The target is the 3'-phosphatase, 5'-polynucleotide kinase from Rothmandenesvirinae, or possibly one domain of it.

Target sequence: MAAENSGGRVNYYLVEVKNPQRENQQPYQAECEDIIHALGMTFDEGNIFKEVWRQAAARQGRAKEGNTALRGAQKLVHYANRILRHLTTSAESGEYEWKQWGGKLDYPSELKREDVVEYKTAGATKPCPVTYVGDLRWKWDTLPTHAQIVQYRKVKPV

Starting minibinder sequence: MTEKERFEKVAEYFMKVIDENNPTPAQKANLAEDIELSKINADDYPEDREFLIGFLALSIASNLGLSEEERQAIKQKGLRIFRGEEN

Co-folded model of the target and the binder:
Amino acid sequence: MAAENSGGRVNYYLVEVKNPQRENQQPYQAECEDIIHALGMTFDEGNIFKEVWRQAAARQGRAKEGNTALRGAQKLVHYANRILRHLTTSAESGEYEWKQWGGKLDYPSELKREDVVEYKTAGATKPCPVTYVGDLRWKWDTLPTHAQIVQYRKVKPV
Amino acid sequence: MTEKERFEKVAEYFMKVIDENNPTPAQKANLAEDIELSKINADDYPEDREFLIGFLALSIASNLGLSEEERQAIKQKGLRIFRGEEN
């Protein structure tokens, strides 16, 4: 056996799958990092997976308990809350991002007349004053180009 | 240098990579938090530091849209810094 200088890496991130579910698959060794990478896990997902893996290995006597089971559980909750926060932030950002306007409808179909928007006309160098959707002329019709609304974004009610 | 101090140098390198890849303020804040959480995890499990370097390289590449080749390059340089093989 070659004297590989693995640097004394801990093997509790390696597990033998003795009874694979797929027919004709032989027992195999699974590496935690390889699974995380193959599935393209996010940082939060990977940390949840690693912590569950390490805690299970500790119960099997394959790893020294570096953390208490309580701290391990607290980490799982922490990363799960980060996932929720990121998903919530992404949804809110999409609603309030600048969108292009084509001038063909009475107003953007996803908005209500009482919603508040910032907007830009063609040629404007900065956003126009915050205004109710229902107070704006959204159809271009025969409007001069410089007066045509070309971008908008929803603003949270003040 | 201690392993902890070398891991701090890796963190500095990763922040430089992030800044050089035009992050949005939200991307930068999130990735900086990932780095800080990795320092905490490294203090909990000192033997996991090289594993965490791989995690951080994956997170950076995923968030900034870097290629697999770029992710590997970032990971490998982080590992060289940690192992004392980089000047």

All structures and outcomes below are computed predictions, plausible but unconfirmed by measurement.

What happens when the starting binder receives p.Leu37Phe/p.Asn41Leu, both in helix 2?

The pair is predicted to impair binding. Originally, Leu37 rests against the target's Phe43 and Arg82, while Asn41 hydrogen-bonds to target Asn47, Lys75 and Tyr79. The candidate cannot be placed reliably, so its contacts are unknown. Leucine's side chain cannot make those hydrogen bonds and phenylalanine may crowd its site, so either could be responsible. The starting design remains the incumbent.

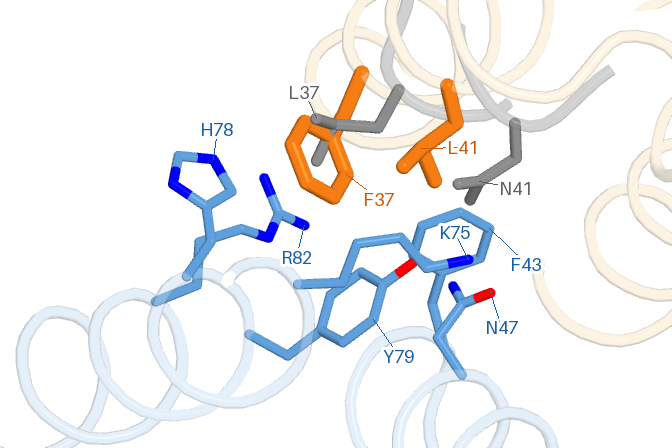
The site of p.Leu37Phe/p.Asn41Leu, with old side chains gray, new ones orange, and target residues, including Phe43, Lys75, Tyr79 and Arg82, blue. The close-ups each come from a single predicted structure, whose polar contacts are dashed; the text follows the consensus of the predictions, so the two can differ.

How does p.Asp44Glu/p.Phe55Leu, in helices 2 and 3, compare?

This candidate is predicted to bind more tightly and becomes the incumbent. Glu44 keeps the aspartate's salt bridges to target Arg71 and Lys75 but no longer touches Asn67. Leu55 still meets target Phe43, Gly46 and Asn47, giving up the ring's contacts with Ile36 and Lys50. These losses do not explain the gain, and neither replacement can be credited alone.

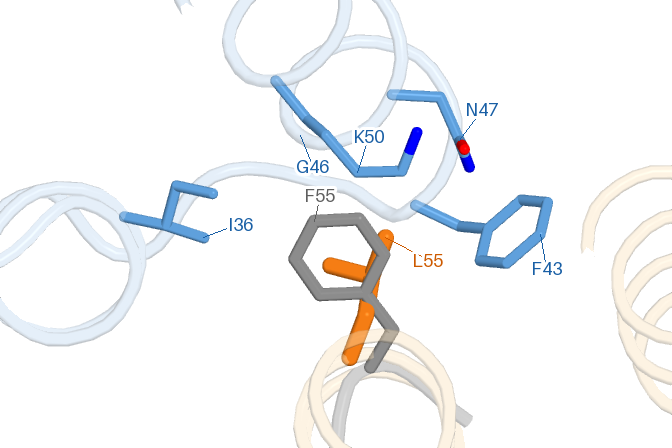
The p.Phe55Leu replacement beside target Ile36, Phe43, Gly46, Asn47 and Lys50.

What follows from p.Glu33Phe/p.Glu68His, in helices 2 and 4?

The combination is predicted to be strongly deleterious and is dropped. In the incumbent, binder Glu33 forms a salt bridge with target Arg82, and binder Glu68 hydrogen-bonds to target His37. No dependable bound arrangement emerges for the candidate. Removing the acid beside Arg82 is a plausible cause, although the histidine may also contribute.

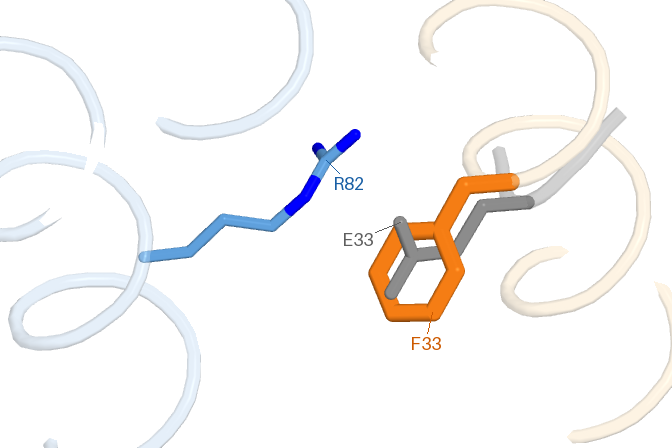
The p.Glu33Phe replacement beside target Arg82.

How does the binder fare with p.Asn41His/p.Phe51Tyr?

It is predicted to bind much more weakly, so the incumbent stands. His41 keeps a hydrogen bond to target Tyr79 but loses the one to Lys75. In helix 3, Phe51 nestles among target Tyr13, Cys32, Glu33, Ile36 and Lys50; Tyr51 retains only Lys50 and hydrogen-bonds to the backbone of target Gly46. The added hydroxyl may draw the ring out of its pocket, though its effect cannot be separated from the histidine's.

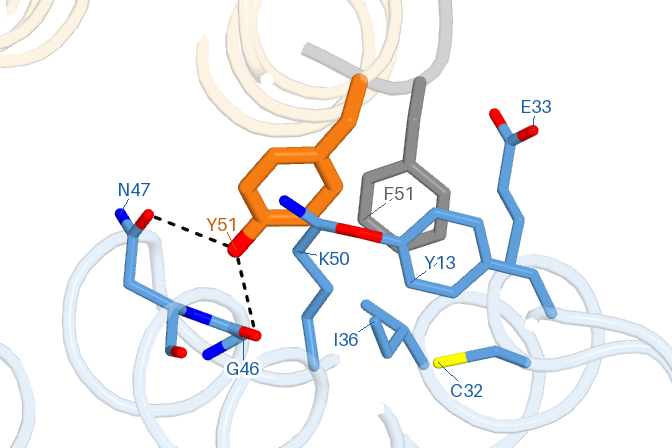
The p.Phe51Tyr replacement among target Tyr13, Cys32, Ile36, Gly46 and Lys50.

What does p.Glu44Met do in helix 2?

It is predicted to impair binding and is not kept. Methionine lies against target Arg71 but cannot reproduce the glutamate's salt bridges to that residue and Lys75. Both side chains are long and flexible, which suggests that this basic patch favors the negative charge.

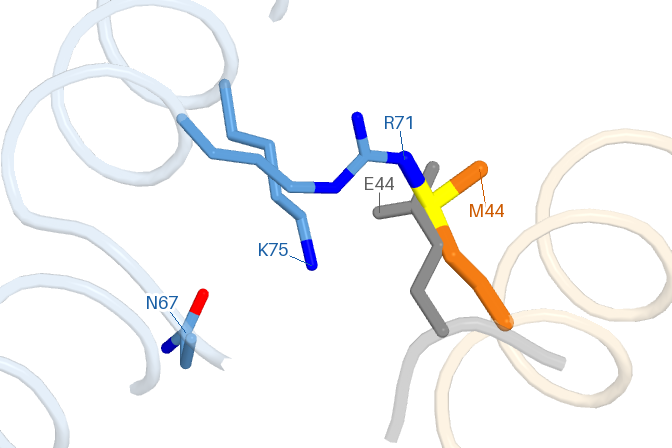
The p.Glu44Met replacement near target Asn67, Arg71 and Lys75.

What is the effect of p.Asp48Tyr/p.Ser59Met, both in helix 3?

Together they are predicted to impair binding severely, and neither is retained. Asp48 hydrogen-bonds to target Tyr12 and Tyr13 and pairs with the charges of Lys50 and Arg54, while binder Ser59 sits against target Phe43. Both replacements add bulk and could crowd the interface, but the candidate's placement is too uncertain to show this.

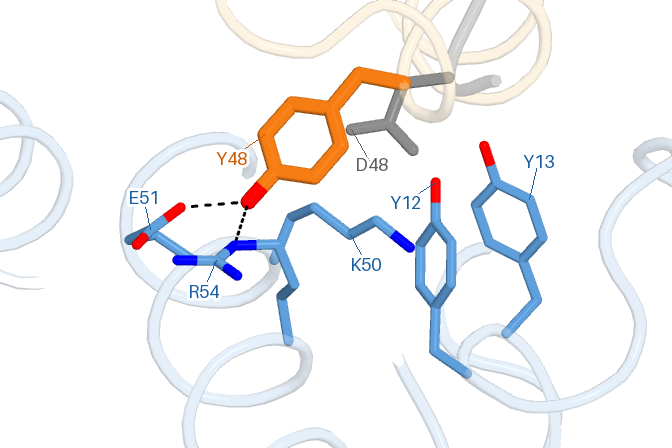
The p.Asp48Tyr replacement near target Tyr12, Tyr13, Lys50 and Arg54.

Does p.Gly54Ser/p.Leu56Phe, in the same helix, make a difference?

The pair is predicted to be neutral, leaving the incumbent in place. Gly54 only grazes target Glu33, whereas serine hydrogen-bonds to it. Meanwhile, Leu56 touches target Phe43, but Phe56 finds no consistent partner. A gain and a loss may cancel, or both contacts may matter little.

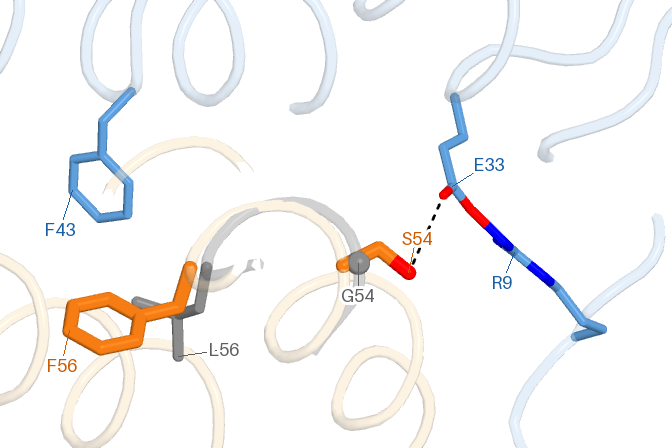
The p.Gly54Ser/p.Leu56Phe replacements with target Arg9, Glu33 and Phe43.

What about p.Asp48Tyr on its own?

This replacement is predicted to be deleterious and is set aside. Tyrosine lies along target Lys50 and Arg54 and hydrogen-bonds to Glu51 and Arg54, but the aspartate's salt bridges and its bonds to target Tyr12 and Tyr13 disappear. Binder Phe51 also loses touch with target Cys32 and Glu33, suggesting that the new ring disturbs its neighbors. The larger penalty with p.Ser59Met present implies that methionine adds harm in that pairing.

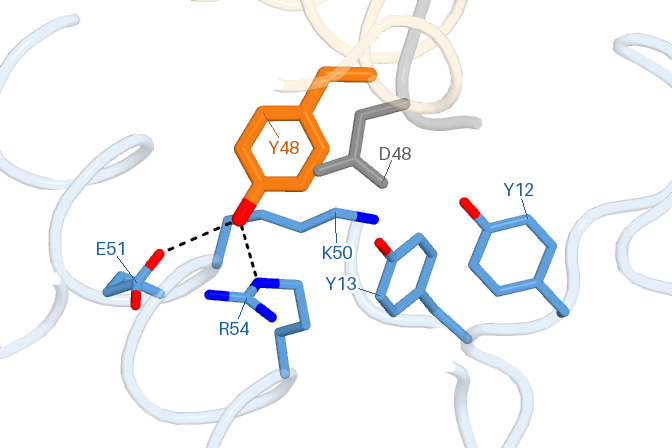
The lone p.Asp48Tyr replacement with target Tyr12, Tyr13, Lys50, Glu51 and Arg54.

How does the charge reversal p.Arg71Glu, in the binder's helix 4, turn out?

Binding is predicted to stay about the same, and arginine is retained. It both leans on and hydrogen-bonds to target His37, while glutamate keeps just a hydrogen bond. The sign of the charge seems unimportant here.

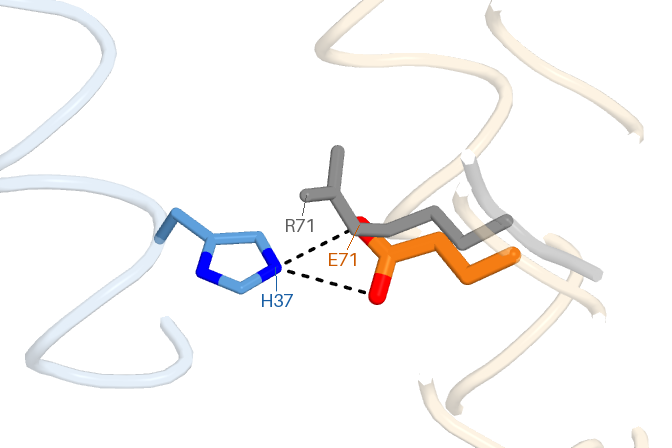
The p.Arg71Glu replacement beside target His37.

What comes of shortening a side chain with p.Asp48Ala?

The candidate is predicted to bind more weakly, so aspartate stays. Alanine merely brushes target Tyr13, forfeiting the hydrogen bonds to both tyrosines and the salt bridges to Lys50 and Arg54. Since a methyl group and a large ring both fall short, the site probably favors a compact polar side chain.

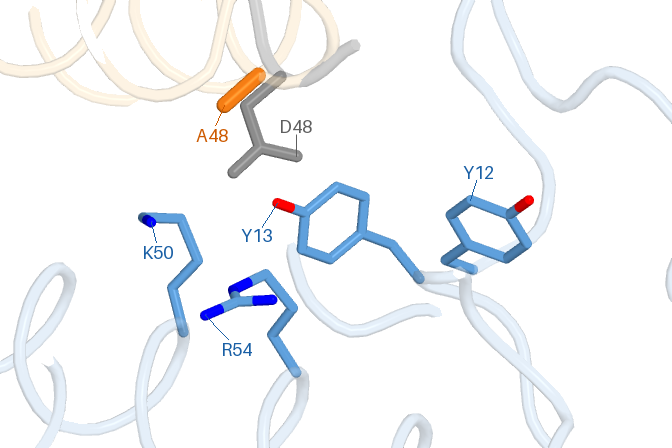
The p.Asp48Ala replacement facing target Tyr12, Tyr13, Lys50 and Arg54.

What comes of lengthening one with p.Ser62Gln, in helix 3?

This is predicted to improve binding, and the candidate takes over as incumbent. Serine has no lasting contact with the target, whereas glutamine hydrogen-bonds to the backbone of Gly40 and Met41 in a target loop. Its extra reach probably lets the amide anchor a previously unengaged part of the helix.

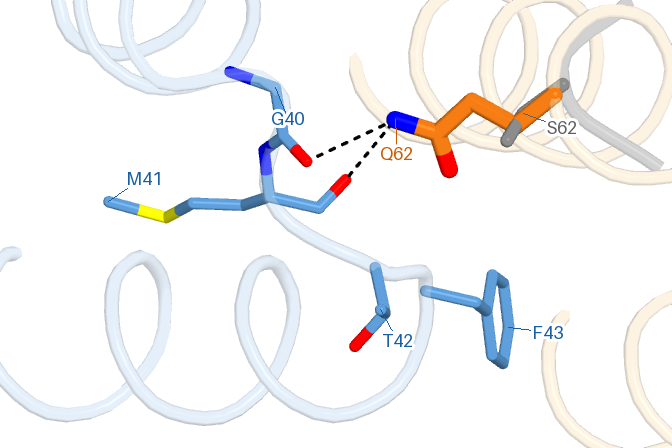
The p.Ser62Gln replacement alongside target Gly40, Met41, Thr42 and Phe43.

How does the interface respond to p.Asn41Tyr/p.Asp48Trp?

The two aromatics are predicted to be highly deleterious and are discarded. Tyr41 trades hydrogen bonds with target Lys75 and Tyr79 for one with Glu51, resting against Lys50 and Lys75. Trp48 covers target Tyr12, Tyr13, Lys50 and Arg54 without the aspartate's hydrogen bonds or salt bridges. Surface contact appears a poor substitute for polar pairing here, although each replacement's share is unknown.

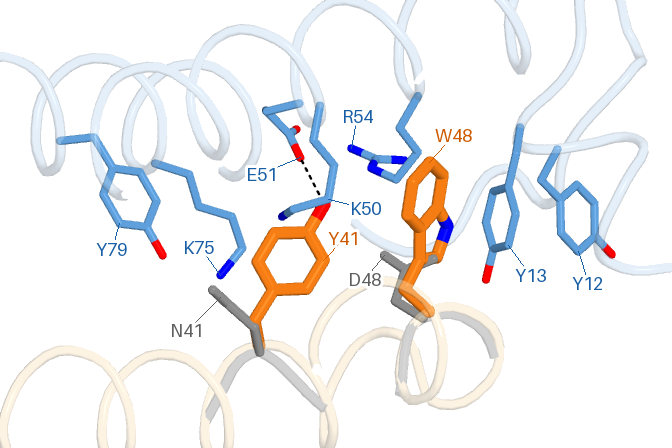
The p.Asn41Tyr/p.Asp48Trp replacements among target Tyr12, Tyr13, Lys50, Glu51, Arg54, Lys75 and Tyr79.

Where does p.Asn41Asp/p.Arg71Met leave the binder?

The pair is predicted to be beneficial and is carried into the new incumbent. In place of asparagine's hydrogen bonds to target Lys75 and Tyr79, Asp41 forms salt bridges with Lys50, Arg54 and Lys75. Met71 stays against target His37 without the arginine's hydrogen bond. Adding negative charge to a basic cluster with no extra bulk is an appealing explanation, but no candidate tests it alone.

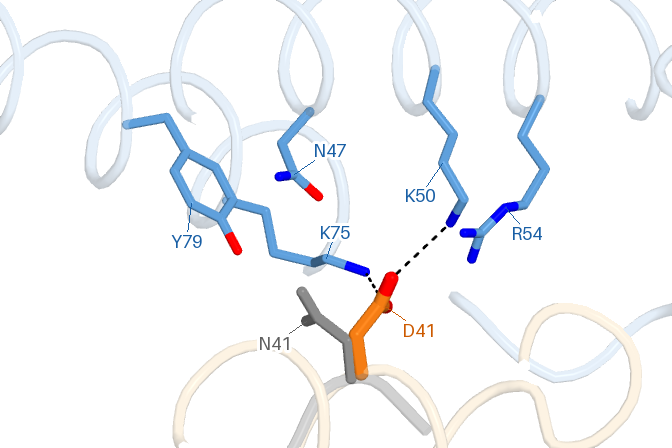
The p.Asn41Asp replacement with target Lys50, Arg54, Lys75 and Tyr79.

What happens when p.Asp48Asn turns an acid into an amide?

The replacement is predicted to be neutral, and the incumbent keeps Asp48. Asparagine loses the salt bridges to target Lys50 and Arg54 but still touches Tyr13, with a hydrogen bond to Tyr12 instead of Tyr13. Size and hydrogen bonding may therefore matter more than charge here, at least once binder Asp41 engages the same basic residues.

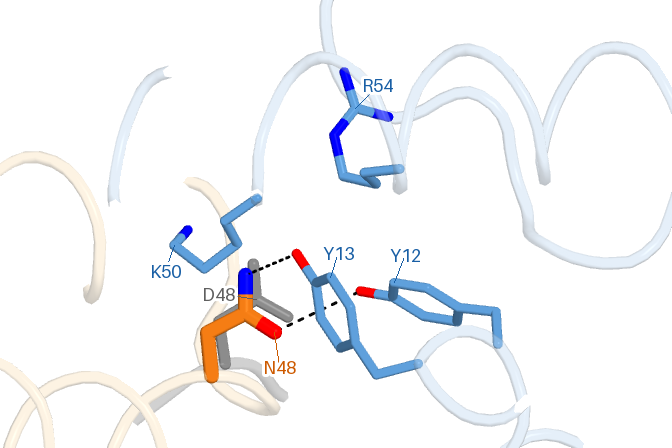
The p.Asp48Asn replacement next to target Tyr12, Tyr13, Lys50 and Arg54.

How does p.Leu55Phe/p.Gln62Gly, in helix 3, measure up?

Much weaker binding is predicted, so neither is adopted. Phe55 keeps leucine's contacts with target Ile36 and Phe43 and adds Gly46 and Asn47, but Gly62 loses the bonds to the backbone of target Gly40 and Met41. Binder Asp48 also loses its salt bridge to target Lys50. The missing glutamine anchor, glycine's tendency to loosen helices and the larger ring could all contribute.

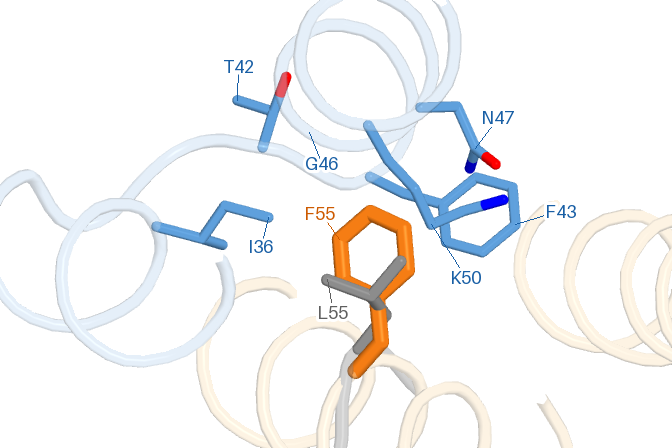
The p.Leu55Phe replacement against target Ile36, Phe43, Gly46 and Asn47.

What results from p.Tyr45Gln/p.Arg83Leu, in the loop after helix 2 and in helix 4?

The candidate is predicted to bind about as well as the incumbent, which stays. Tyr45 touches target Arg54 and Asn67 and hydrogen-bonds to the latter's backbone; glutamine hydrogen-bonds to both residues and also meets Gly66. Arg83 only skims target Gly7, and leucine makes no stable contact. Neither the ring nor the arginine seems essential.

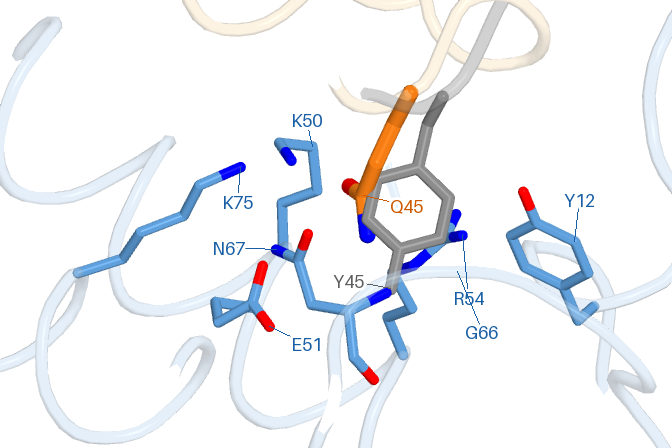
The p.Tyr45Gln replacement near target Arg54, Gly66 and Asn67.

The best design overall carries p.Asn41Asp/p.Asp44Glu/p.Phe55Leu/p.Ser62Gln/p.Arg71Met and is predicted to bind far more tightly than the start, with a confidently modelled interface.

Its sequence is: MTEKERFEKVAEYFMKVIDENNPTPAQKANLAEDIELSKIDADEYPEDREFLIGLLALSIAQNLGLSEEEMQAIKQKGLRIFRGEEN

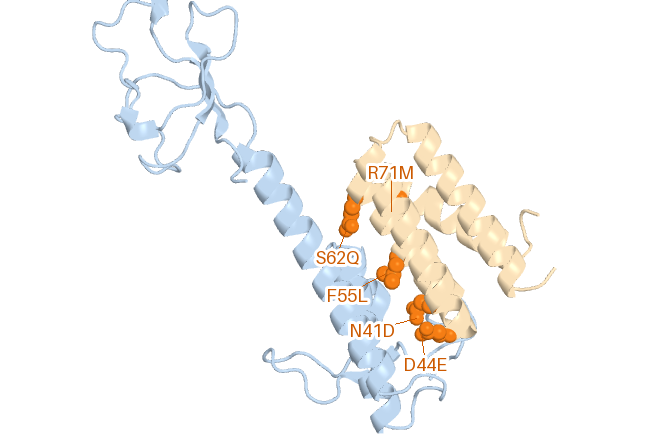
The whole final complex, with the target pale blue, the binder pale orange and side chains that differ from the start as orange spheres.

What, then, does this target want from a binder?

Along helix 2, the predictions favor acids facing the target's basic residues: Asp41 toward Lys50, Arg54 and Lys75, Glu44 toward Arg71 and Lys75, and Glu33 toward Arg82 and Arg85. Along helix 3, they favor a compact hydrogen-bonding residue, aspartate or asparagine, at position 48 beside target Tyr12 and Tyr13. They also favor nonpolar Phe51 and Leu55 on the surface around target Ile36 and Phe43, and Gln62 reaching the backbone of target Gly40 and Met41. The evidence for binder positions 33, 41, 51 and 55 comes only from paired replacements, while positions 45, 54, 56, 71 and 83 appear more tolerant.

The predictions argue against a nonpolar residue at binder position 44 and against alanine or an aromatic at 48. Less certainly, they disfavor bulky residues at 41 and 59, tyrosine at 51 and glycine at 62.